# Reading a nanobody interface on a Thermoprotei nucleotidyl transferase domain

Let's begin with the surface itself. Our target is a polymerase nucleotidyl transferase domain-containing protein from Thermoprotei, and the binder covers a patch with two characters. One side is a helix, greasy in places but carrying lysines. The other is a set of loops with two exposed tryptophans, and between them runs a strand with an aspartate and an arginine close together.

The binder is a nanobody, a single antibody domain, and its residues are counted straight along the chain, not by an antibody numbering scheme. Please keep one thing in mind: the structures and the binding outcomes here are all computed, and none has been measured.

Target sequence: MMRGVNAGSLWNGTPAMKIIEKFIEEVRDKGVTIKALILIGSRARGDWKPWSDIDLLVVVDKDEDKYKIPVGIIDARPYTISELLEGIEKCEVEIIEAFEYGKVILDDGTWAEMRSRYAEVKKKYGIERYRGGWRIRNRA

Starting binder sequence: EVQLVESGGGLVQAGGSLRLFCAASGFTVSDNMMAWLRQAPGKRREWVALIFEGGDLQYADSVKDRFTISRDNAKNTVSLQMNSLKPEDTAIYFCARMDLFLVDLWGQGTQVTVSS

In the starting model, CDR3 does much of the work. The binder's Asp99 forms a salt bridge with target Lys22, and Leu100 and Leu102 lie along the helix. Phe101 reaches Trp11, Asn12, Ile19 and Ile73. CDR2 covers Trp11, and framework Arg44 pairs with target Asp75. That is our first baseline.

## The helix and the tryptophan 11 loop

Trial 1 makes four substitutions: leucine 50 to glutamate, aspartate 99 to glycine, leucine 100 to isoleucine and leucine 102 to isoleucine. Leu50 rests on target Trp11, Asp99 pairs with Lys22, Leu100 covers Lys18, Ile19 and Lys22, and Leu102 touches Lys22, Phe23 and Ile74. Scored against the baseline, the variant's predicted binding is judged far worse, so the baseline stays. The model finds no dependable placement, so there are no new contacts to read. Losing the negative charge opposite Lys22 may contribute, but the four changes can't be separated.

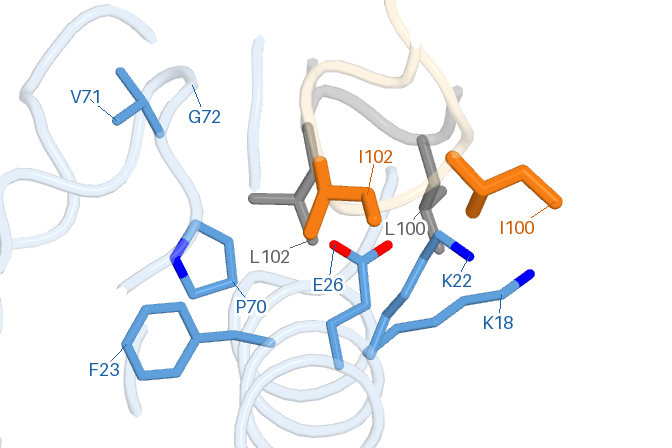
Leucine 102 to isoleucine and leucine 100 to isoleucine, with the old side chains gray, the new ones orange, and target residues Lys18, Lys22, Phe23, Glu26, Pro70, Val71 and Gly72 blue. Throughout, dashed lines are the polar contacts of just the one model drawn; the text goes by what most predictions agree on, which may be fewer bonds.

Trial 2 takes leucine 50 to lysine, glutamine 58 to tyrosine, leucine 100 to valine and valine 103 to leucine. Gln58 both touches and hydrogen-bonds to Trp11, while Val103 lies against target Val71 and makes a backbone-to-backbone hydrogen bond with it. With this set, the binder is predicted to hold the target much more loosely, and the baseline is kept. Again the pose is unreliable. Valine is shorter than leucine, so position 100 may reach the helix less well, though that is only one possibility among four changes.

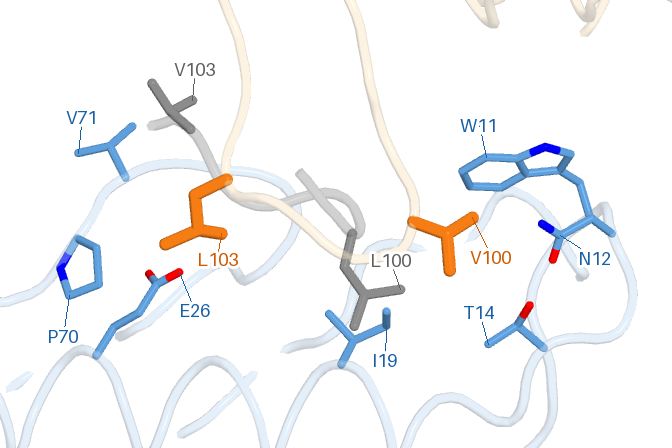
Leucine 100 to valine and valine 103 to leucine, near target residues Trp11, Asn12, Thr14, Ile19, Glu26, Pro70 and Val71.

Trial 3 combines phenylalanine 52 to tyrosine, glutamine 58 to serine and methionine 98 to threonine. Phe52 and Gln58 both contact Trp11, and Met98 sits against target Gly72. Against the target, this variant is predicted to perform far worse than the baseline, which therefore remains. No trustworthy arrangement emerges. Serine is much smaller than glutamine and may leave Trp11 less covered, but nothing here isolates it.

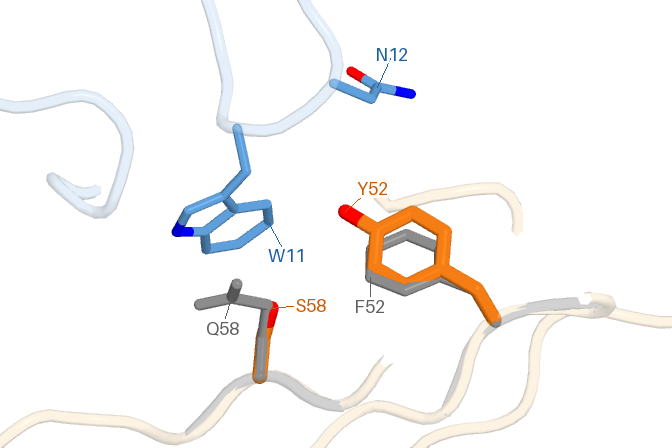
Glutamine 58 to serine and phenylalanine 52 to tyrosine, near target residues Trp11 and Asn12.

## CDR2 over tryptophan 11

Trial 4 is a single substitution, phenylalanine 52 to valine, at a position whose aromatic ring lies against Trp11. The change likely favors complex formation, and the predicted gain is large. This variant becomes the new baseline. Val52 still touches Trp11, yet Arg44 loses its packing against target Arg77, and Arg45 and Val103 lose theirs against Val71. So the contacts don't explain the gain. What we can infer is that a large aromatic side chain isn't needed here.

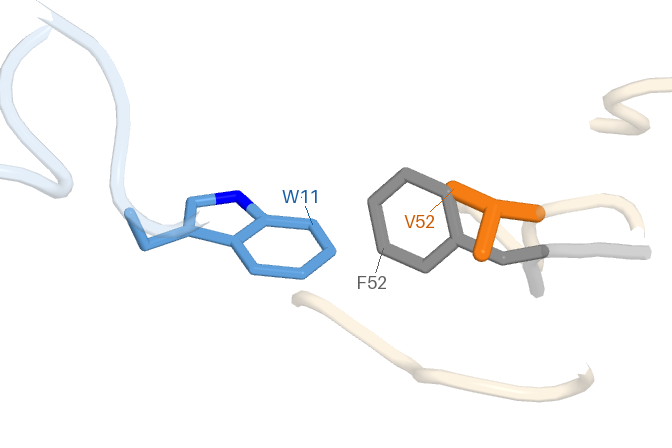
Phenylalanine 52 to valine, beside target residue Trp11.

Trial 5 is also a single change, aspartate 56 to leucine. In the current baseline, Asp56 lies against Trp11. Given this substitution, predicted binding drops sharply, and the baseline holds. Leu56 makes only marginal contact with Asn12 and none with Trp11. The lost tryptophan contact is a plausible reason. Notice that this says where the leucine ends up in this design, not that a leucine could never suit the site.

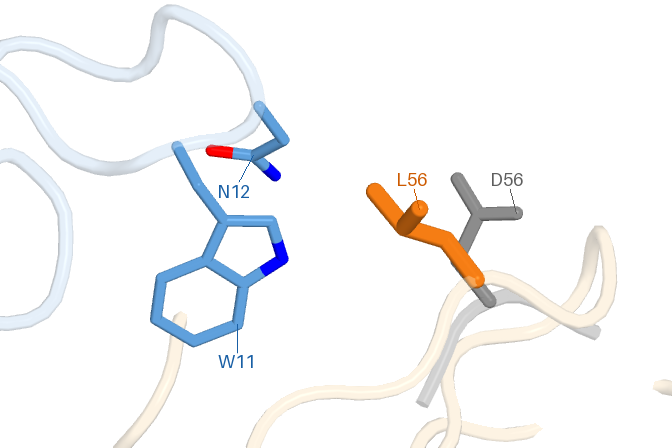
Aspartate 56 to leucine, near target residues Trp11 and Asn12.

Trial 6 keeps that same leucine substitution and adds asparagine 32 to histidine and glutamine 58 to methionine. Asn32, in CDR1, has no lasting target contact, while Asp56 and Gln58 both touch Trp11. As for this trio, the binder ends up, by prediction, binding far worse, and nothing is carried forward. The modelled placement can't be trusted. Leucine 56 also fared badly alone, so it may be part of the trouble, but the other two changes remain unjudged.

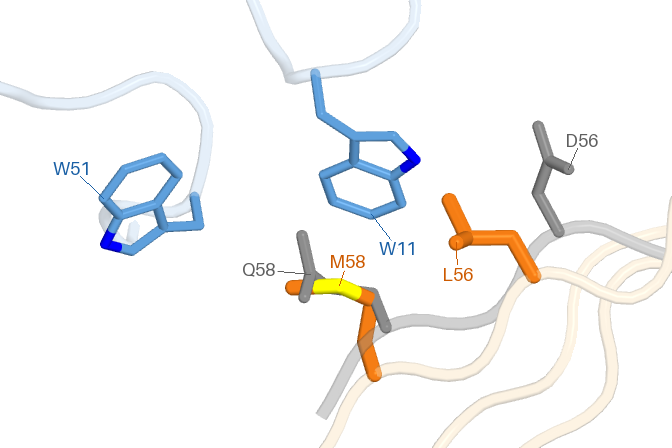
Glutamine 58 to methionine and aspartate 56 to leucine, near target residues Trp11 and Trp51.

## Lysine 22 on the helix

Trial 7 changes one residue, aspartate 99 to arginine, exactly where the binder makes its salt bridge with Lys22. The variant has been scored against the baseline, and its predicted binding is judged worse, a clear drop though not among the largest. The baseline stands. Arg99 has no lasting target contact, and Phe101 no longer touches Asn12. Arg44 and Val103 do regain contacts with Arg77 and Val71, without rescuing the prediction. The likely reason is charge: a positive arginine replaces the partner of a positive lysine.

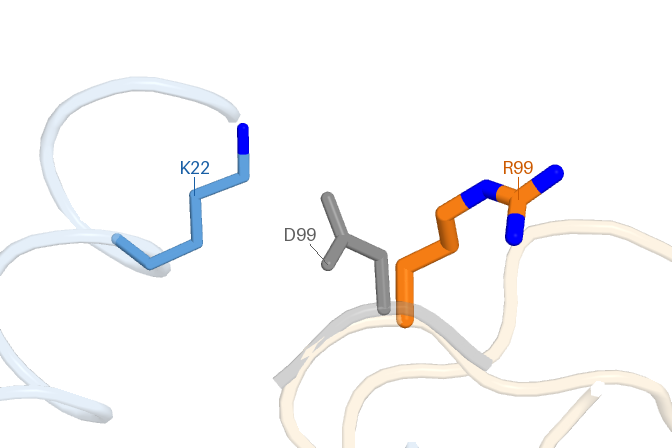
Aspartate 99 to arginine, beside target residue Lys22.

## From tryptophan 11 to tryptophan 51

Trial 8 brings glutamine 58 to lysine, methionine 98 to leucine and leucine 102 to tryptophan. Gln58 touches Trp11, Met98 touches Gly72, and Leu102 spans Ile19, Lys22, Phe23 and Ile74. This binder is predicted to bind the target much more loosely, leaving the baseline as it was. There is no reliable pose to interpret. Tryptophan is far bulkier than leucine and may not fit at 102, but the other substitutions could equally matter.

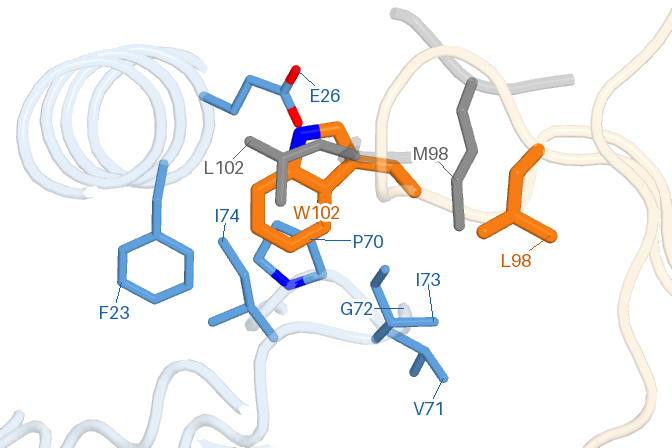
Leucine 102 to tryptophan and methionine 98 to leucine, near target residues Phe23, Glu26, Pro70, Val71, Gly72, Ile73 and Ile74.

Trial 9 makes four changes: threonine 28 to alanine, leucine 50 to isoleucine, valine 52 to aspartate and glutamine 58 to methionine. Thr28 has no lasting contact, while the other three all touch Trp11. The variant is predicted to perform better than the baseline, by a clear margin, and it becomes the new one. Ile50 keeps Trp11, and Asp52 lets go of it. Met58 touches both Trp11 and Trp51, as does framework Trp47, and Arg44 again meets Arg77. A long, nonpolar methionine plausibly suits two tryptophans, but the gain belongs to the set.

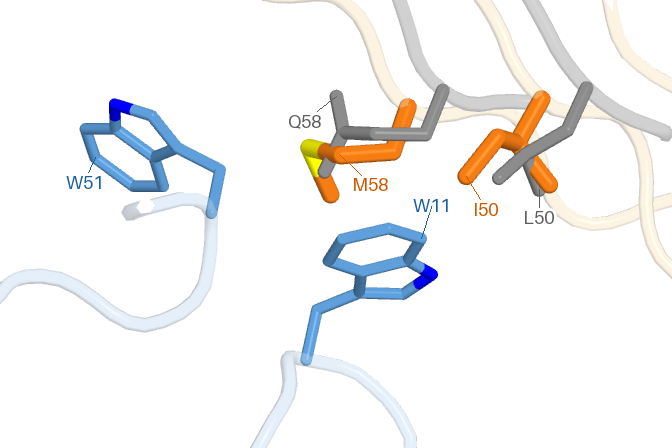
Glutamine 58 to methionine and leucine 50 to isoleucine, near target residues Trp11 and Trp51.

## CDR3 along the helix

Trial 10 substitutes aspartate 99 to proline, leucine 100 to asparagine and leucine 102 to phenylalanine. These three positions hold Lys22 by charge and cover the helix with greasy side chains. Together the changes likely disfavor complex formation, with a large predicted loss, so the baseline doesn't move. Pro99 and Asn100 make no lasting contact. Phe102 actually touches more, adding Glu26 and Pro70, while Trp47 and Asp61 lose contacts around the tryptophans. A fair inference is that phenylalanine's extra reach doesn't make up for the lost charge and greasy contact beside it.

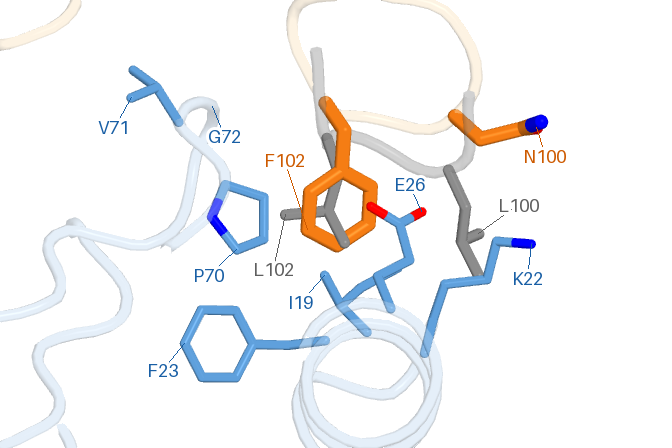
Leucine 102 to phenylalanine and leucine 100 to asparagine, near target residues Ile19, Lys22, Phe23, Glu26, Pro70, Val71 and Gly72.

## CDR2 over tryptophan 11 and asparagine 12

Trial 11 changes glycine 54 to aspartate, aspartate 56 to leucine and tyrosine 59 to glycine. In this baseline, neither Gly54 nor Asp56 has a lasting contact, and Tyr59 only grazes Trp51. Predicted binding rises clearly with this set, and the variant is the new baseline. Leu56 now lies against Trp11 and Asn12, whereas Asp54 and Gly59 touch nothing lasting, and Trp47 gives up Trp51. Greasy contact with Trp11 may help. The same leucine failed in trial 5, so its surroundings seem to matter, and the three changes can't be told apart.

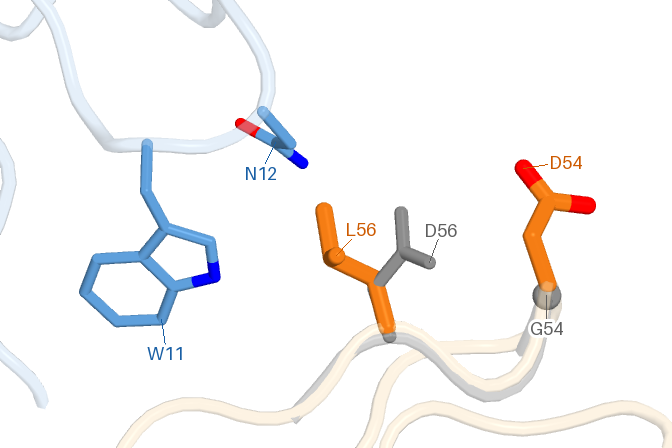
Aspartate 56 to leucine and glycine 54 to aspartate, near target residues Trp11 and Asn12.

## CDR2 and CDR3 together

Trial 12 takes aspartate 52 to leucine, leucine 56 to valine and leucine 102 to methionine. Asp52 just grazes Asn12, Leu56 covers Trp11 and Asn12, and Leu102 spans Ile19, Lys22, Phe23 and Ile74. With these, the binder ends up binding far worse, by prediction, and the baseline is retained. Leu52 gains Asn12, but Val56 scarcely meets Trp11. Met102 gives up Ile19 and Ile74 for Glu26, and Phe101 loses Thr14. Valine's shorter side chain may explain the weaker cover at 56, though not necessarily the whole drop.

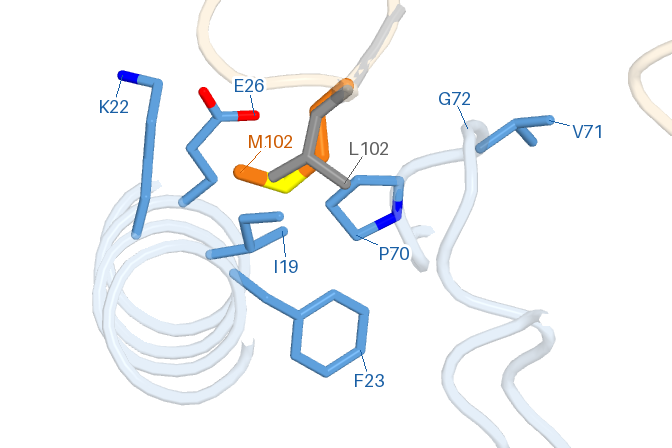
Leucine 102 to methionine, near target residues Ile19, Lys22, Phe23, Glu26, Pro70, Val71 and Gly72.

Trial 13 makes asparagine 32 to histidine, isoleucine 50 to leucine and leucine 56 to aspartate. Asn32 touches nothing lasting, Ile50 rests on Trp11, and Leu56 covers Trp11 and Asn12. The variant has been scored, and its predicted binding is judged far worse than the baseline's, which stays in place. His32 finds no partner and Leu50 keeps Trp11, but Asp56 holds neither of its neighbors. Swapping a greasy side chain for a charged one at 56 probably costs that contact; the share of the loss it explains is unknown.

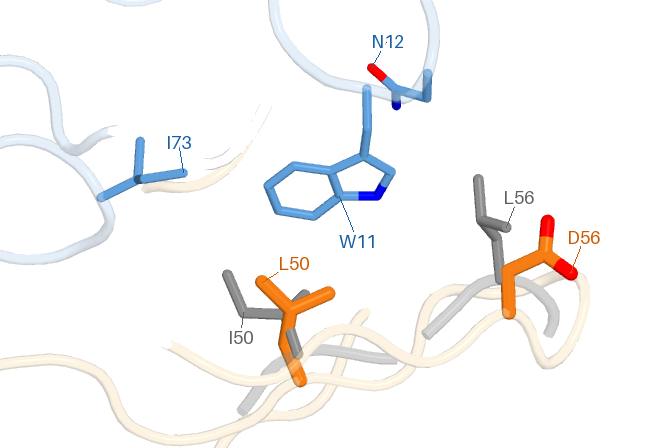
Isoleucine 50 to leucine and leucine 56 to aspartate, near target residues Trp11, Asn12 and Ile73.

Trial 14 repeats those changes at 50 and 56 and adds phenylalanine 101 to glycine. Phe101 touches Leu10, Trp11, Asn12, Thr14, Ile19 and Ile73, and its backbone hydrogen-bonds with that of Ile73. This binder is predicted to bind much more loosely, and the baseline is unchanged. Gly101 keeps the backbone bond but has no side chain to fill the rest. Asp52 gains a hydrogen bond to Trp11 and Met98 gains Ile73, while Trp47 loses Trp11 and Leu102 loses Ile19. Losing the aromatic ring likely hurts, but the shared pair already fared badly in trial 13.

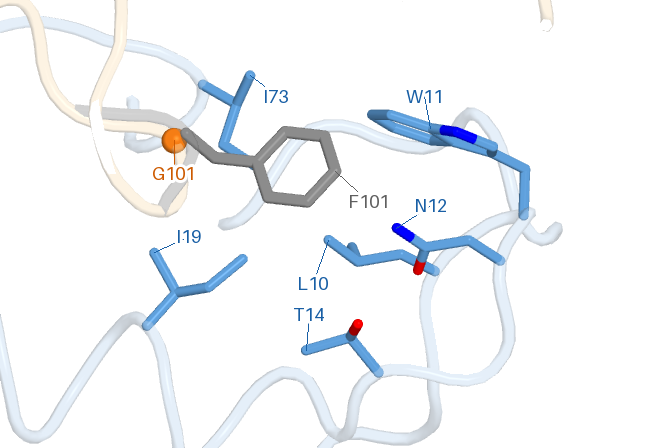
Phenylalanine 101 to glycine, near target residues Leu10, Trp11, Asn12, Thr14, Ile19 and Ile73.

Trial 15 combines leucine 56 to valine, aspartate 99 to glycine, leucine 100 to isoleucine and leucine 102 to tyrosine. It alters the cover on Trp11 and Asn12, the Lys22 salt bridge and both leucines on the helix. Against the target, the variant is predicted to perform far worse than the baseline, so none of it is kept. No credible pose comes back. Glycine can't supply the charge that Lys22 had opposite it, which may be part of the story.

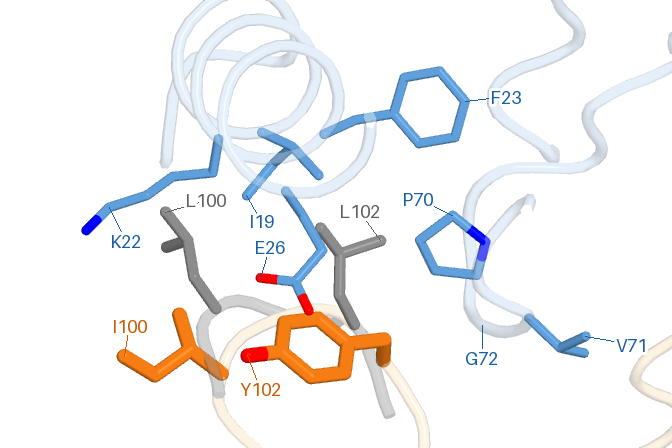
Leucine 102 to tyrosine and leucine 100 to isoleucine, near target residues Ile19, Lys22, Phe23, Glu26, Pro70, Val71 and Gly72.

Trial 16 sets leucine 56 to phenylalanine, aspartate 99 to serine, leucine 100 to isoleucine and valine 103 to threonine. The old residues cover Trp11 and Asn12, pair with Lys22, line the helix and lie against Val71. The set likely disfavors complex formation, again with a large predicted loss, and the baseline remains. Phe56 keeps only Trp11, Ser99 holds nothing lasting, and Ile100 keeps only Ile19. Thr103 retains its backbone bond but not its packing on Val71. Serine is uncharged, which fits the loss of Lys22.

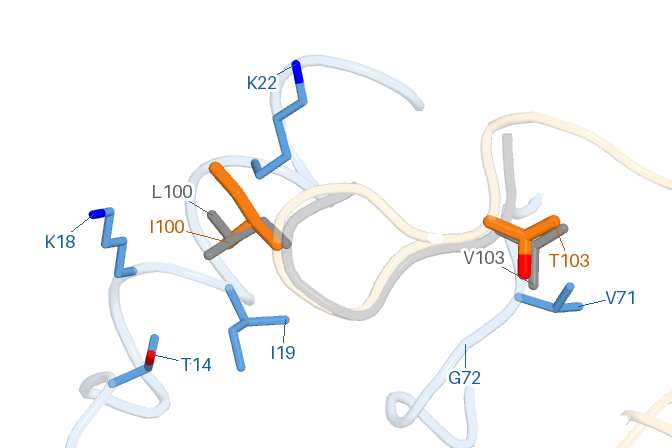
Leucine 100 to isoleucine and valine 103 to threonine, near target residues Thr14, Lys18, Ile19, Lys22, Val71 and Gly72.

The overall best is the design from trial 11, predicted to bind far better than the start.

Final binder sequence: EVQLVESGGGLVQAGGSLRLFCAASGFAVSDNMMAWLRQAPGKRREWVAIIDEDGLLMGADSVKDRFTISRDNAKNTVSLQMNSLKPEDTAIYFCARMDLFLVDLWGQGTQVTVSS

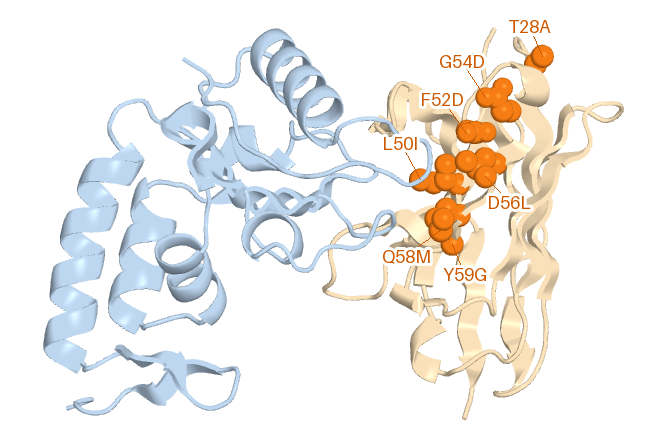
The whole final complex, with the target pale blue, the binder pale orange, and the side chains that differ from the start as orange spheres.

## What this target wants from a binder

The predictions favor a negative charge facing Lys22. Aspartate 99 is the clearest case: arginine there loses on its own, and glycine, proline and serine all appear in losing sets. Beside it, they favor keeping leucine at 100 and 102. Every replacement tried at either position sits in a losing combination, so this is a consistent hint rather than proof. Phenylalanine 101 looks valuable for its broad aromatic contact, though its one replacement came with other changes.

Over the tryptophans, the predictions favor nonpolar side chains at 50, 56 and 58, with isoleucine, leucine and methionine in the best design. Context counts: leucine 56 loses in one setting and belongs to a winning set in another, and methionine 58 does the same. Charged residues at 50, and lysine at 58, appear only in losing sets. Position 52 doesn't need its original phenylalanine; valine alone brings a large predicted gain, and aspartate is tolerated in the best design.

Arginine 44, facing Asp75, was never varied, so keeping it is simply prudent. The main things to avoid are removing the charge opposite Lys22 and trimming the greasy cover on the helix and Trp11. More contacts alone are no guarantee, as phenylalanine 102 reminds us.